Antibody variants against a phosphotransferase EIIB protein from Gleimia

The most distinctive residue of this site on the Gleimia phosphotransferase system EIIB protein was a strand glutamate, cradled by backbone and side-chain groups from a heavy-chain loop of the starting antibody Fv. All structures and binding effects described here were computed, and none was measured.

Target sequence: MLKKEQVQQLIEALGGSDNIEAVEPCITRLRFEIIDPAKVDVAKLRQPLCYGATVLGKAVQVIVGPEAEILLDDFVEQLG

Starting Fv: VH: EVKLVESGGDLVKPGGSLKLSCAASGFTFSNYYMSWVRQTPDKRLEWVATINGSGDRIYYPDSVKGRFTISRDNAKNTLYLQMSSLKSEDTAMYYCAREIIISPFTMAYWGQGTTVTVSS VL: DIELTQSPSSLTVTAGEKVTMSCKSSQSLFNSDTGLNYLTWYQQKPGQPPKLLIYWASRRASGVPDRFTGSGSGRDFTLTISSVQAEDLAVYYCQNSLNNTVTFGAGTKLELK

The predicted pose of the binder on its target:
């Protein structure tokens, strides 16, 4: 179970809560829809925060490990 | 608190047009998917339209495609539904809904609705 | 289009009883890429808009009591209320959202004696 601090850092690296339209788990990944790609800090989305990151336009995927789905409660809590 | 208030429902003749509005408050409107869902007199729920926060992704079922247009004005925190070529089957209570950010097409917050009646 | 069939159409129970209702889909709602079932449950009390109960078949929305449990996968889904309370008088709808399209079941009306 990853900590609330990791979710906070992910949101910051993605350009803040107002820059995220959607997030969805995909086994070990989280898939984000982003509003402004220029606000994404790709370097921060990689080690040590995530195992990897892919950015293609407004789509961002990060590899967070086998408990990606567990992080979603913290996302709902912090993005609300 | 999240608040959604629909308006613009009216009695309209078949073939007519009507524009619905939904005023949103209590959240950052521009980053959420928004939907219109209607409830017909027999209490069935029917999805009508969905638009993403930035407005560049829009979805309709075939039953309204080409007749209805969803739009939003993020500066005014307002969602719209422009309806045209109205039919008796379009008679319903129309709800504005905000989706949950982690599950697209899952409507977490709903307004109280506005009634559209299409009758001769 | 994916059709959802809810049964029973209505039921009447005594407060404190366990209630189970079914939602059956004409197609599997499981997406192997995400590992999720795209089935949602809503509660609609008289005179109110629908309220989100459960999404992804089994995940409770915030503030939903533990007595509500969603289960099932693929084409067969169940909503269970472990001990019905007076405030649970409502119509319960299931919803599909697979592939960016939305359909609803016709609802199950829950009444209390």
């Amino acid at each position: 179970m990853l900590k609330k601090e990791q979710v906070q850092q992910l949101i910051e690296a993605l350009g803040g809560s107002d820059n995220i339209e959607a997030v969805e788990p995909c086994i070990t990944r989280l898939r984000f829809e982003i509003i402004d790609p220029a606000k994404v800090d790709v370097a921060k989305l990689r080690q040590p925060l995530c195992y990897g990151a892919t950015v293609l336009g407004k789509a961002v995927q990060v590899i967070v490990g086998p408990e990606a789905e567990i992080l979603l409660d913290d996302f709902v809590e912090q993005l609300g | 608190e999240v608040k959604l208030v629909e308006s613009g429902g009216d009695l309209v003749k078949p073939g007519g047009s009507l524009k619905l509005s939904c005023a949103a408050s209590g959240f950052t409107f521009s980053n959420y998917y928004m939907s219109w869902v209607r409830q017909t007199p027999d209490k069935r729920l029917e999805w009508v339209a969905t638009i993403n926060g930035s407005g560049d992704r829009i979805y309709y079922p075939d039953s309204v495609k080409g007749r209805f247009t969803i739009s939003r004005d993020n500066a005014k925190n307002t969602l719209y539904l422009q309806m045209s070529s109205l039919k008796s089957e379009d008679t319903a209570m129309y709800y504005c809904a905000r989706e949950i950010i982690i599950s697209p097409f899952t409507m977490a917050y709903w307004g109280q609705g506005t009634t559209v009646t299409v009758s001769s | 289009d994916i059709e959802l069939t809810q049964s029973p159409s209505s039921l009447t129970v005594t407060a404190g009883e366990k209630v189970t209702m079914s939602c059956k889909s004409s197609q599997s709602l499981f997406n192997s890429d995400t590992g999720l079932n795209y089935l949602t449950w809503y509660q609609q009390k008289p005179g109110q808009p629908p309220k989100l109960l459960i999404y992804w078949a089994s995940r409770r929305a915030s503030g939903v009591p533990d007595r509500f449990t969603g289960s099932g996968s693929g084409r067969d889904f169940t909503l269970t209320i472990s001990s019905v309370q007076a405030e649970d008088l409502a119509v319960y709808y299931c919803q599909n959202s697979l592939n960016n399209t939305v359909t609803f079941g016709a609802g199950t009306k829950l009444e209390l004696k």

Numbering is sequential along each chain. That glutamate, target E21, formed hydrogen bonds with heavy N52, G53 and S54 in CDR-H2. Nearby, heavy Y33 and R57 met target E33, while heavy I101 and I102 in CDR-H3 lay against a largely hydrophobic strand and helix surface. The light chain covered target P25 and neighbouring charged residues. Each round was built on, and compared with, the best design so far, called the reference.

1. Swapping I to F at heavy position 102 made predicted binding much weaker. The isoleucine had packed against target V23, L72 and V76, whereas the variant could not be placed reliably. An aromatic ring preserves hydrophobicity but may have been the wrong shape for this aliphatic patch.

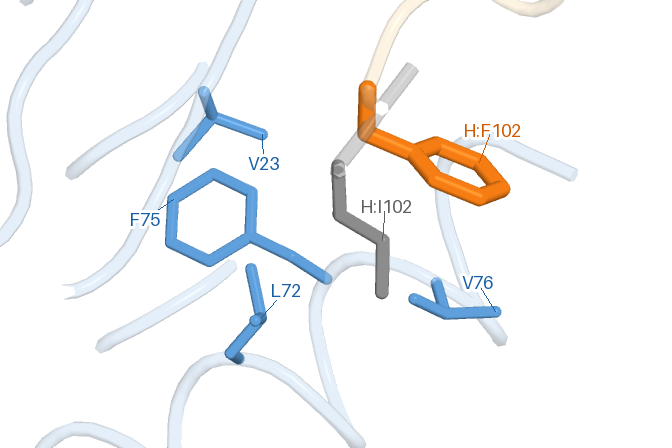
I to F at heavy position 102 is shown near target V23, L72, F75 and V76, with the old side chain gray, the new one orange and target residues blue. Throughout, dashed lines are the polar contacts of just the one model drawn; the text goes by what most predictions agree on, which may be fewer bonds.

2. N to D at heavy position 31, with I to T at heavy position 100, was predicted to be very harmful. N31 had hydrogen-bonded to the target backbone at S17 and I20 and rested against D18; I100 only grazed V76. The new arrangement was uncertain. Aspartate lacks the amide donor and could repel D18, but the swaps were not separated.

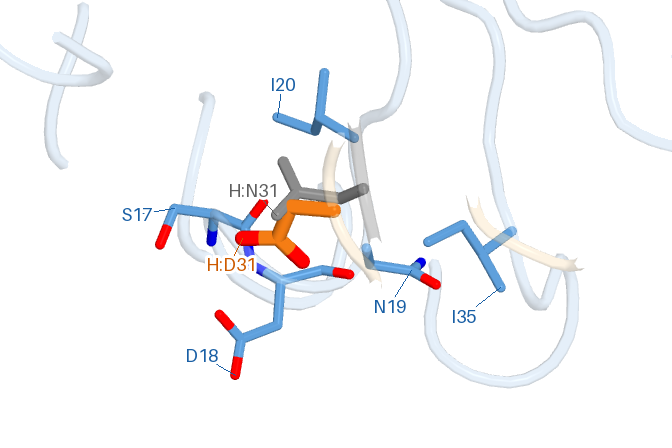
N to D at heavy position 31 is shown with target S17, D18, I20 and I35.

3. T to P at light position 34 and Y to T at light position 38 gave a far poorer predicted binder, with no dependable binding geometry. T34 had brushed the target's E24 to I27 stretch and R31, and Y38 had hydrogen-bonded to E24. Proline may have distorted CDR-L1, or the shorter threonine may have fallen short of E24.

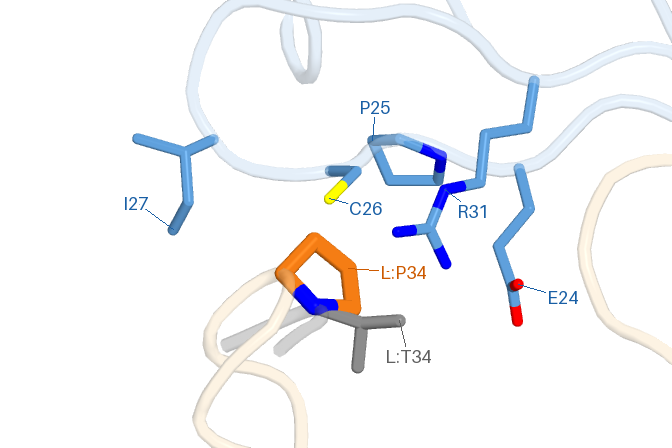
T to P at light position 34 is overlaid on the earlier pose beside target E24 to I27 and R31.

4. Predicted binding was much weaker after Y to S at heavy position 33. This CDR-H1 tyrosine had both packed against target E33 and hydrogen-bonded to it. Although the variant's placement was unresolved, serine's short side chain probably could neither reach the carboxylate nor replace the ring's surface.

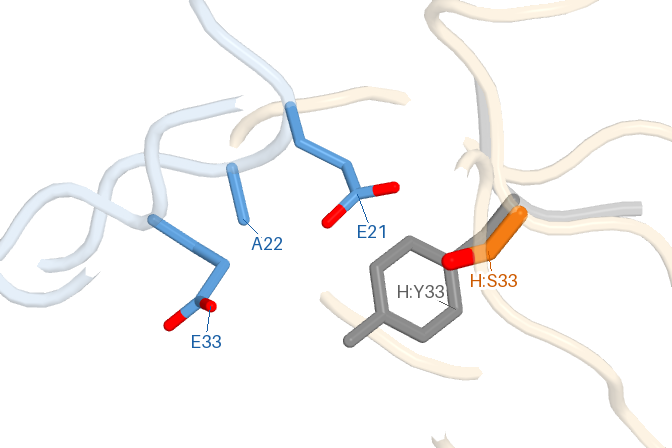
Y to S at heavy position 33 is shown with target E21, A22 and E33.

5. Y to R at heavy position 33, together with G to D at light position 35, was predicted to be strongly harmful. Arginine might have complemented target E33 in the tyrosine's place, yet no reliable complex emerged. Light G35 had no persistent target contact, though replacing glycine can strain a loop, so either swap could have contributed.

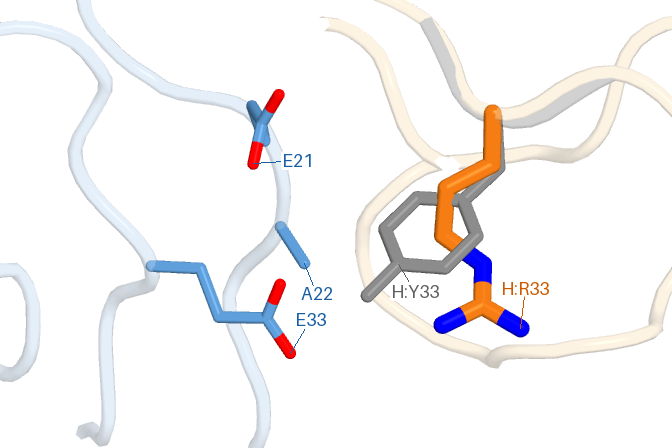
Y to R at heavy position 33 is overlaid on the earlier pose near target E21, A22 and E33.

6. Combining Y to F at heavy position 33 with R to F at light position 59 produced a much poorer predicted binder of uncertain orientation. The first swap removed the hydroxyl that bonded to target E33; the second removed the CDR-L2 charge that paired with E69 and D73. Phenylalanine can supply neither interaction, but the cost of each loss remained unknown.

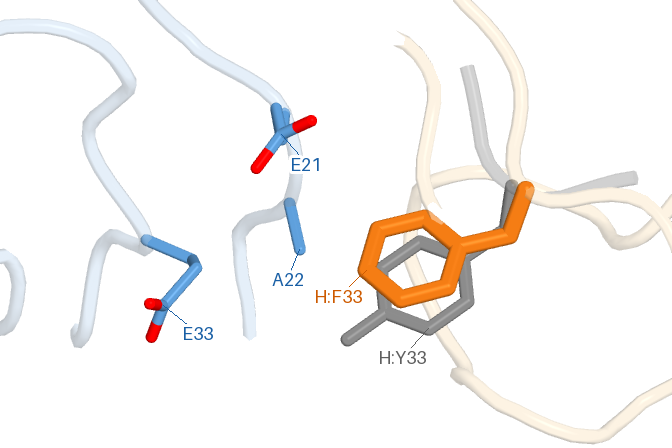
Y to F at heavy position 33 is shown beside target E21, A22 and E33.

7. With N to G at heavy position 31 and D to S at heavy position 56, predicted binding became far weaker. Glycine left no side chain for the backbone of target S17 and I20, and serine could not reproduce the salt bridge from D56 to target K58. Both losses were plausible causes, though the variant had no trustworthy pose.

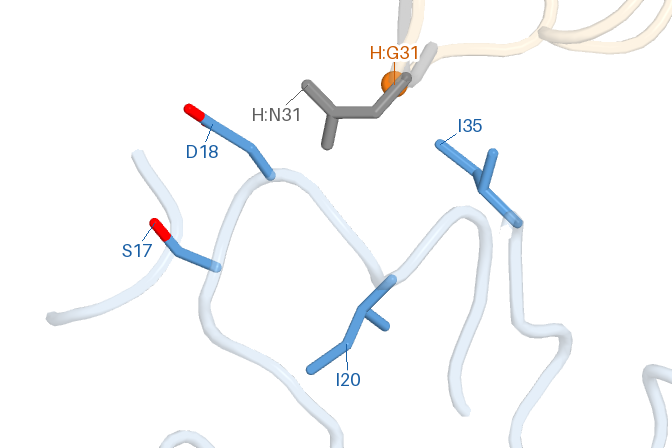
N to G at heavy position 31 is overlaid on the earlier pose with target S17, D18, I20 and I35.

8. Y to L at heavy position 33 and R to K at heavy position 57 were jointly predicted to be very harmful. Both original residues had engaged target E33, and the new contacts could not be established. Leucine offers no side-chain hydrogen bond, while lysine keeps the charge but lacks arginine's broad guanidinium group, so the fit around E33 probably suffered.

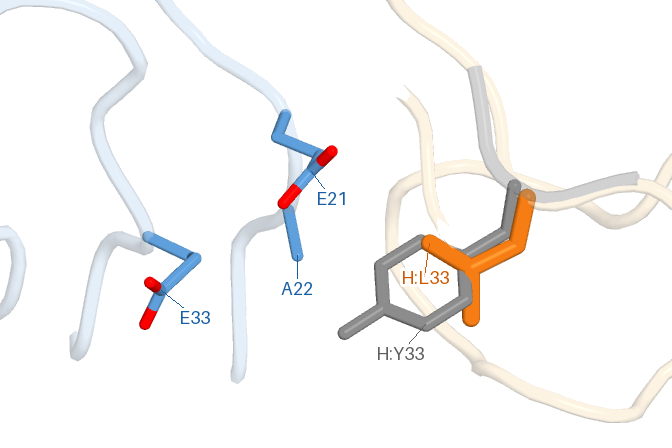
Y to L at heavy position 33 is shown near target E21, A22 and E33.

9. A poorer predicted binder resulted from N to K at heavy position 52 with T to N at light position 34. N52 had packed and hydrogen-bonded against target E21, whereas T34 made only glancing contacts. The pose became doubtful. Despite its complementary charge, lysine may have been too long for the close fit around E21, although the light swap could also have mattered.

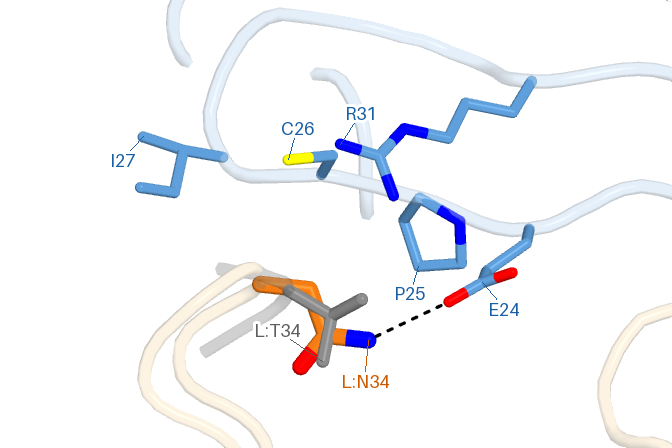
T to N at light position 34 is shown with target E24 to I27 and R31.

10. N to S at heavy position 31, paired with D to F at heavy position 56, weakened predicted binding and left the complex poorly defined. Serine may not have spanned the gap to the backbone of target S17 and I20, and phenylalanine removed the charge facing K58. Their separate effects were not resolved.

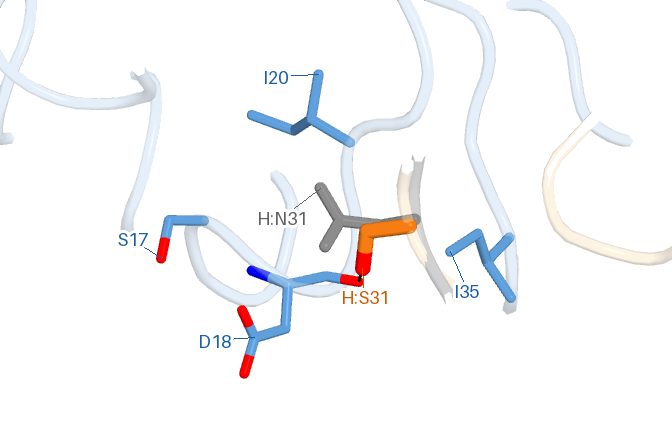
N to S at heavy position 31 is shown beside target S17, D18, I20 and I35.

11. M to P at heavy position 107 and V to I at light position 102 were together predicted to be helpful. Neither position, in CDR-H3 and CDR-L3 respectively, held a lasting target contact before or after, so contacts did not explain the gain. An effect on loop shape or packing between the chains was possible. Both swaps entered the reference.

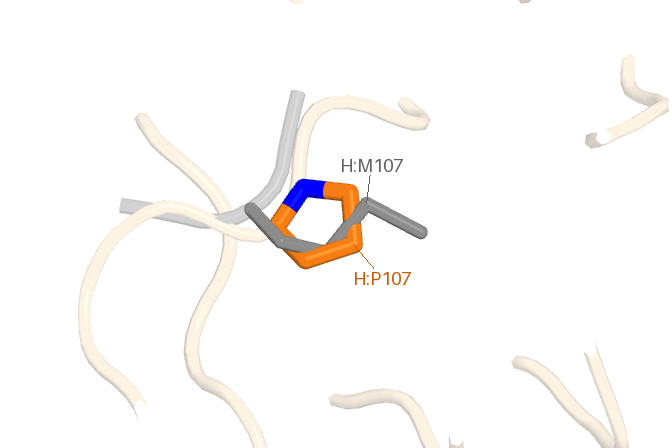
M to P at heavy position 107 is shown, with no target residue close enough to draw.

12. On this reference, Y to R at heavy position 33 alone made predicted binding far weaker. The tyrosine's packing and hydrogen bond with target E33 gave way to an unresolved pose. Opposite charge was evidently insufficient, perhaps because a flexible arginine could not position its donor as the rigid ring did.

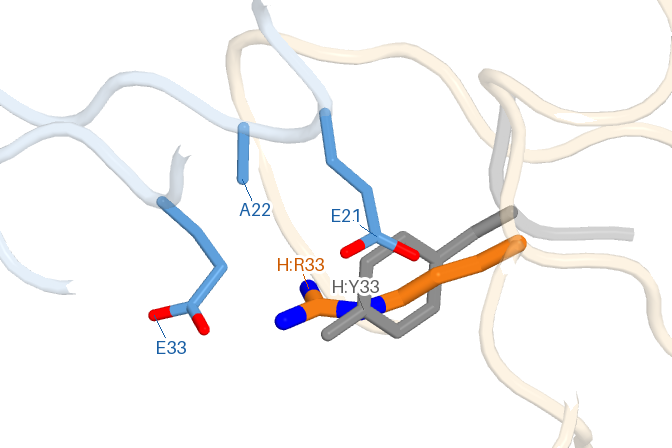
Y to R at heavy position 33 is shown with target E21, A22 and E33.

13. The swaps D to Q at heavy position 56 and R to Y at heavy position 57 yielded a much poorer predicted binder. These adjacent CDR-H2 residues had formed salt bridges with target K58 and E33, respectively. No convincing placement was found for the variant, suggesting that neutral polar groups could not stand in for this charge pattern.

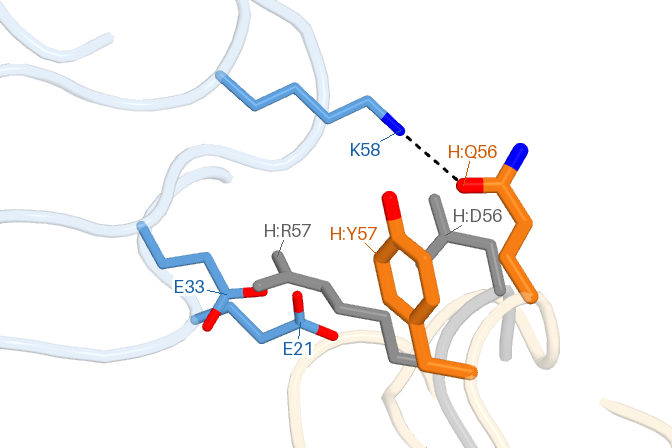
D to Q at heavy position 56 and R to Y at heavy position 57 are shown with target E21, E33 and K58.

14. By itself, R to F at heavy position 57 was predicted to be severely harmful. The salt bridge to target E33 was no longer possible, and the binding mode became uncertain. Since D56 was retained, this round isolated the importance of the arginine, probably as a partner for that carboxylate.

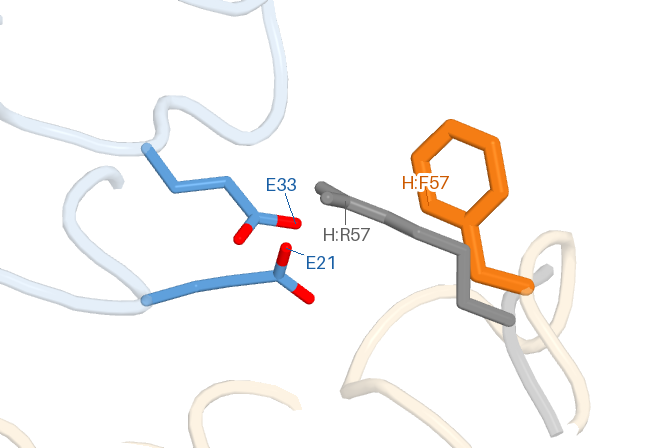
R to F at heavy position 57 is shown near target E21 and E33.

15. F to K at heavy position 29 gave a better predicted binder. The phenylalanine had no sustained contact with the target, but lysine lay against S17 and hydrogen-bonded to the I20 backbone. Heavy N31 shifted its hydrogen bond from the backbone of S17 to that of D18 and gained packing on I35, while heavy T28 lost hold of D18. This rearrangement of CDR-H1 may have underlain the gain, and K29 was carried forward.

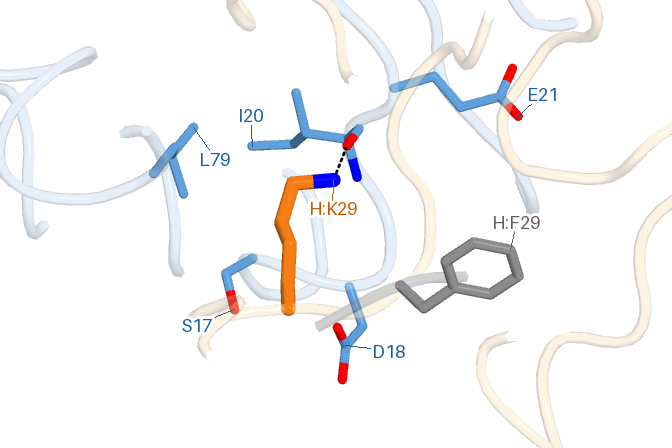
F to K at heavy position 29 is shown near target S17, D18, I20 and E21, with the old binder overlaid on the new pose.

16. Predicted binding was stronger with E to G at heavy position 99 and L to V at light position 36. Neither heavy residue touched the target consistently, and the smaller valine only skimmed P25, where leucine had packed. Elsewhere, heavy I100 gained packing on target G80. Heavy N31 bonded to the backbone of S17 and I20 in place of its D18 backbone bond and I35 contact, and heavy K29 lost its bond to I20. Removing a glutamate near an acidic target, or loosening CDR-H3, might have helped, but neither swap was tested alone. Both joined the reference.

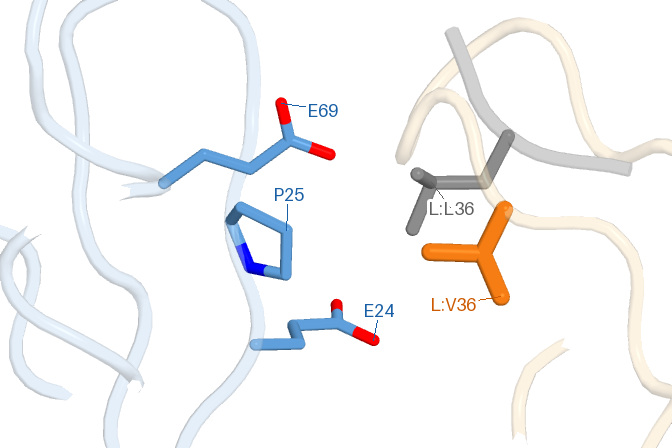
L to V at light position 36 is shown with target E24, P25 and E69.

17. I to L at heavy position 102 was predicted to be harmful. Leucine packed against target L72 and V76 just as isoleucine had, but heavy S54 lost a hydrogen bond to E21 and light T34 lost its packing on P25. The altered branching may have shifted the Fv, which, like round 1, suggested that shape mattered here.

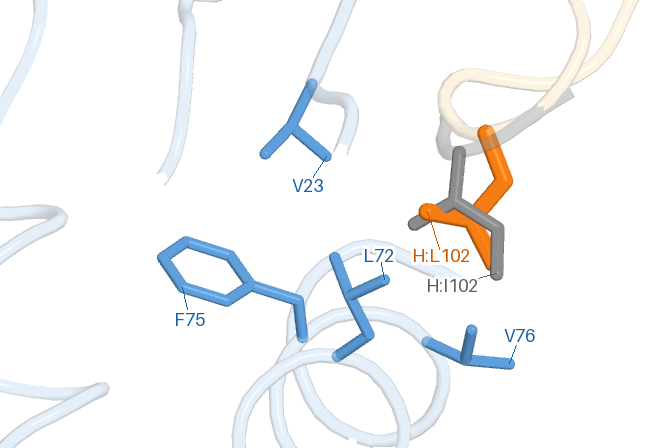
I to L at heavy position 102 is shown beside target V23, L72, F75 and V76.

18. Y to E at heavy position 33 produced a far poorer predicted binder. Glutamate kept no stable target contact, forfeiting the ring packing and hydrogen bond at E33, which it probably repelled. Heavy N31 also lost its bonds to the S17 and I20 backbone. New hydrogen bonds from heavy T28, K29 and S30 to target L79, I20 and D18 did not compensate, nor did relief of the like-charge approach between heavy D56 and target E21.

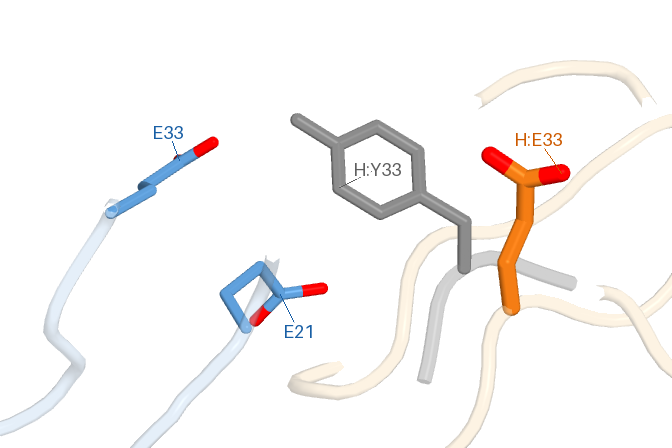
Y to E at heavy position 33 is shown with target E21 and E33.

The best design overall came from round 16. It carried heavy K29, G99 and P107 with light V36 and I102, had a confidently modelled interface, and was a far better predicted binder than the start.

Final Fv: VH: EVKLVESGGDLVKPGGSLKLSCAASGFTKSNYYMSWVRQTPDKRLEWVATINGSGDRIYYPDSVKGRFTISRDNAKNTLYLQMSSLKSEDTAMYYCARGIIISPFTPAYWGQGTTVTVSS VL: DIELTQSPSSLTVTAGEKVTMSCKSSQSLFNSDTGVNYLTWYQQKPGQPPKLLIYWASRRASGVPDRFTGSGSGRDFTLTISSVQAEDLAVYYCQNSLNNTITFGAGTKLELK

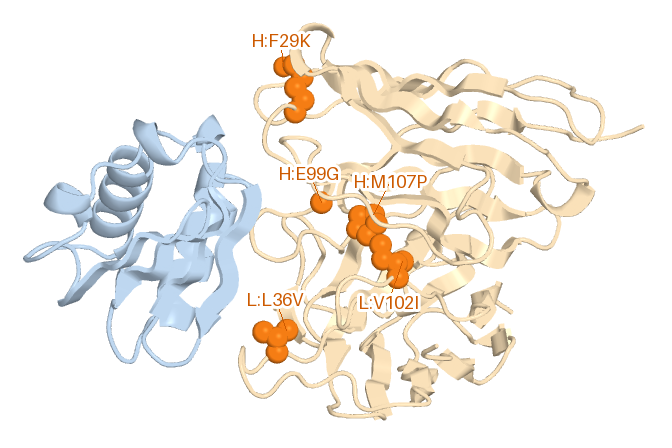
The final complex is shown with the target pale blue, the binder pale orange and side chains that differ from the start as orange spheres.

For this target, the predictions favored a precisely shaped polar centre: tyrosine at heavy 33 and arginine at heavy 57 against target E33, with the compact donors of heavy N52 to S54 around E21. Beside it, they favored isoleucine at heavy 102 against target L72 and V76, while heavy I101 packed along I20 to A22 and bonded to the V23 backbone. Heavy N31 facing the S17 and I20 backbone, heavy D56 facing K58 and light R59 facing D73 also appeared worth keeping, although these, like N52, were only changed alongside other swaps.

The predictions argued against shortening or charging heavy Y33, removing the charge of heavy R57, or reshaping heavy I102, even to leucine. The gains came instead from positions with little or no initial contact, namely lysine at heavy 29 and the paired swaps in the CDR-H3 flanks and light-chain loops, which left the central contacts in place.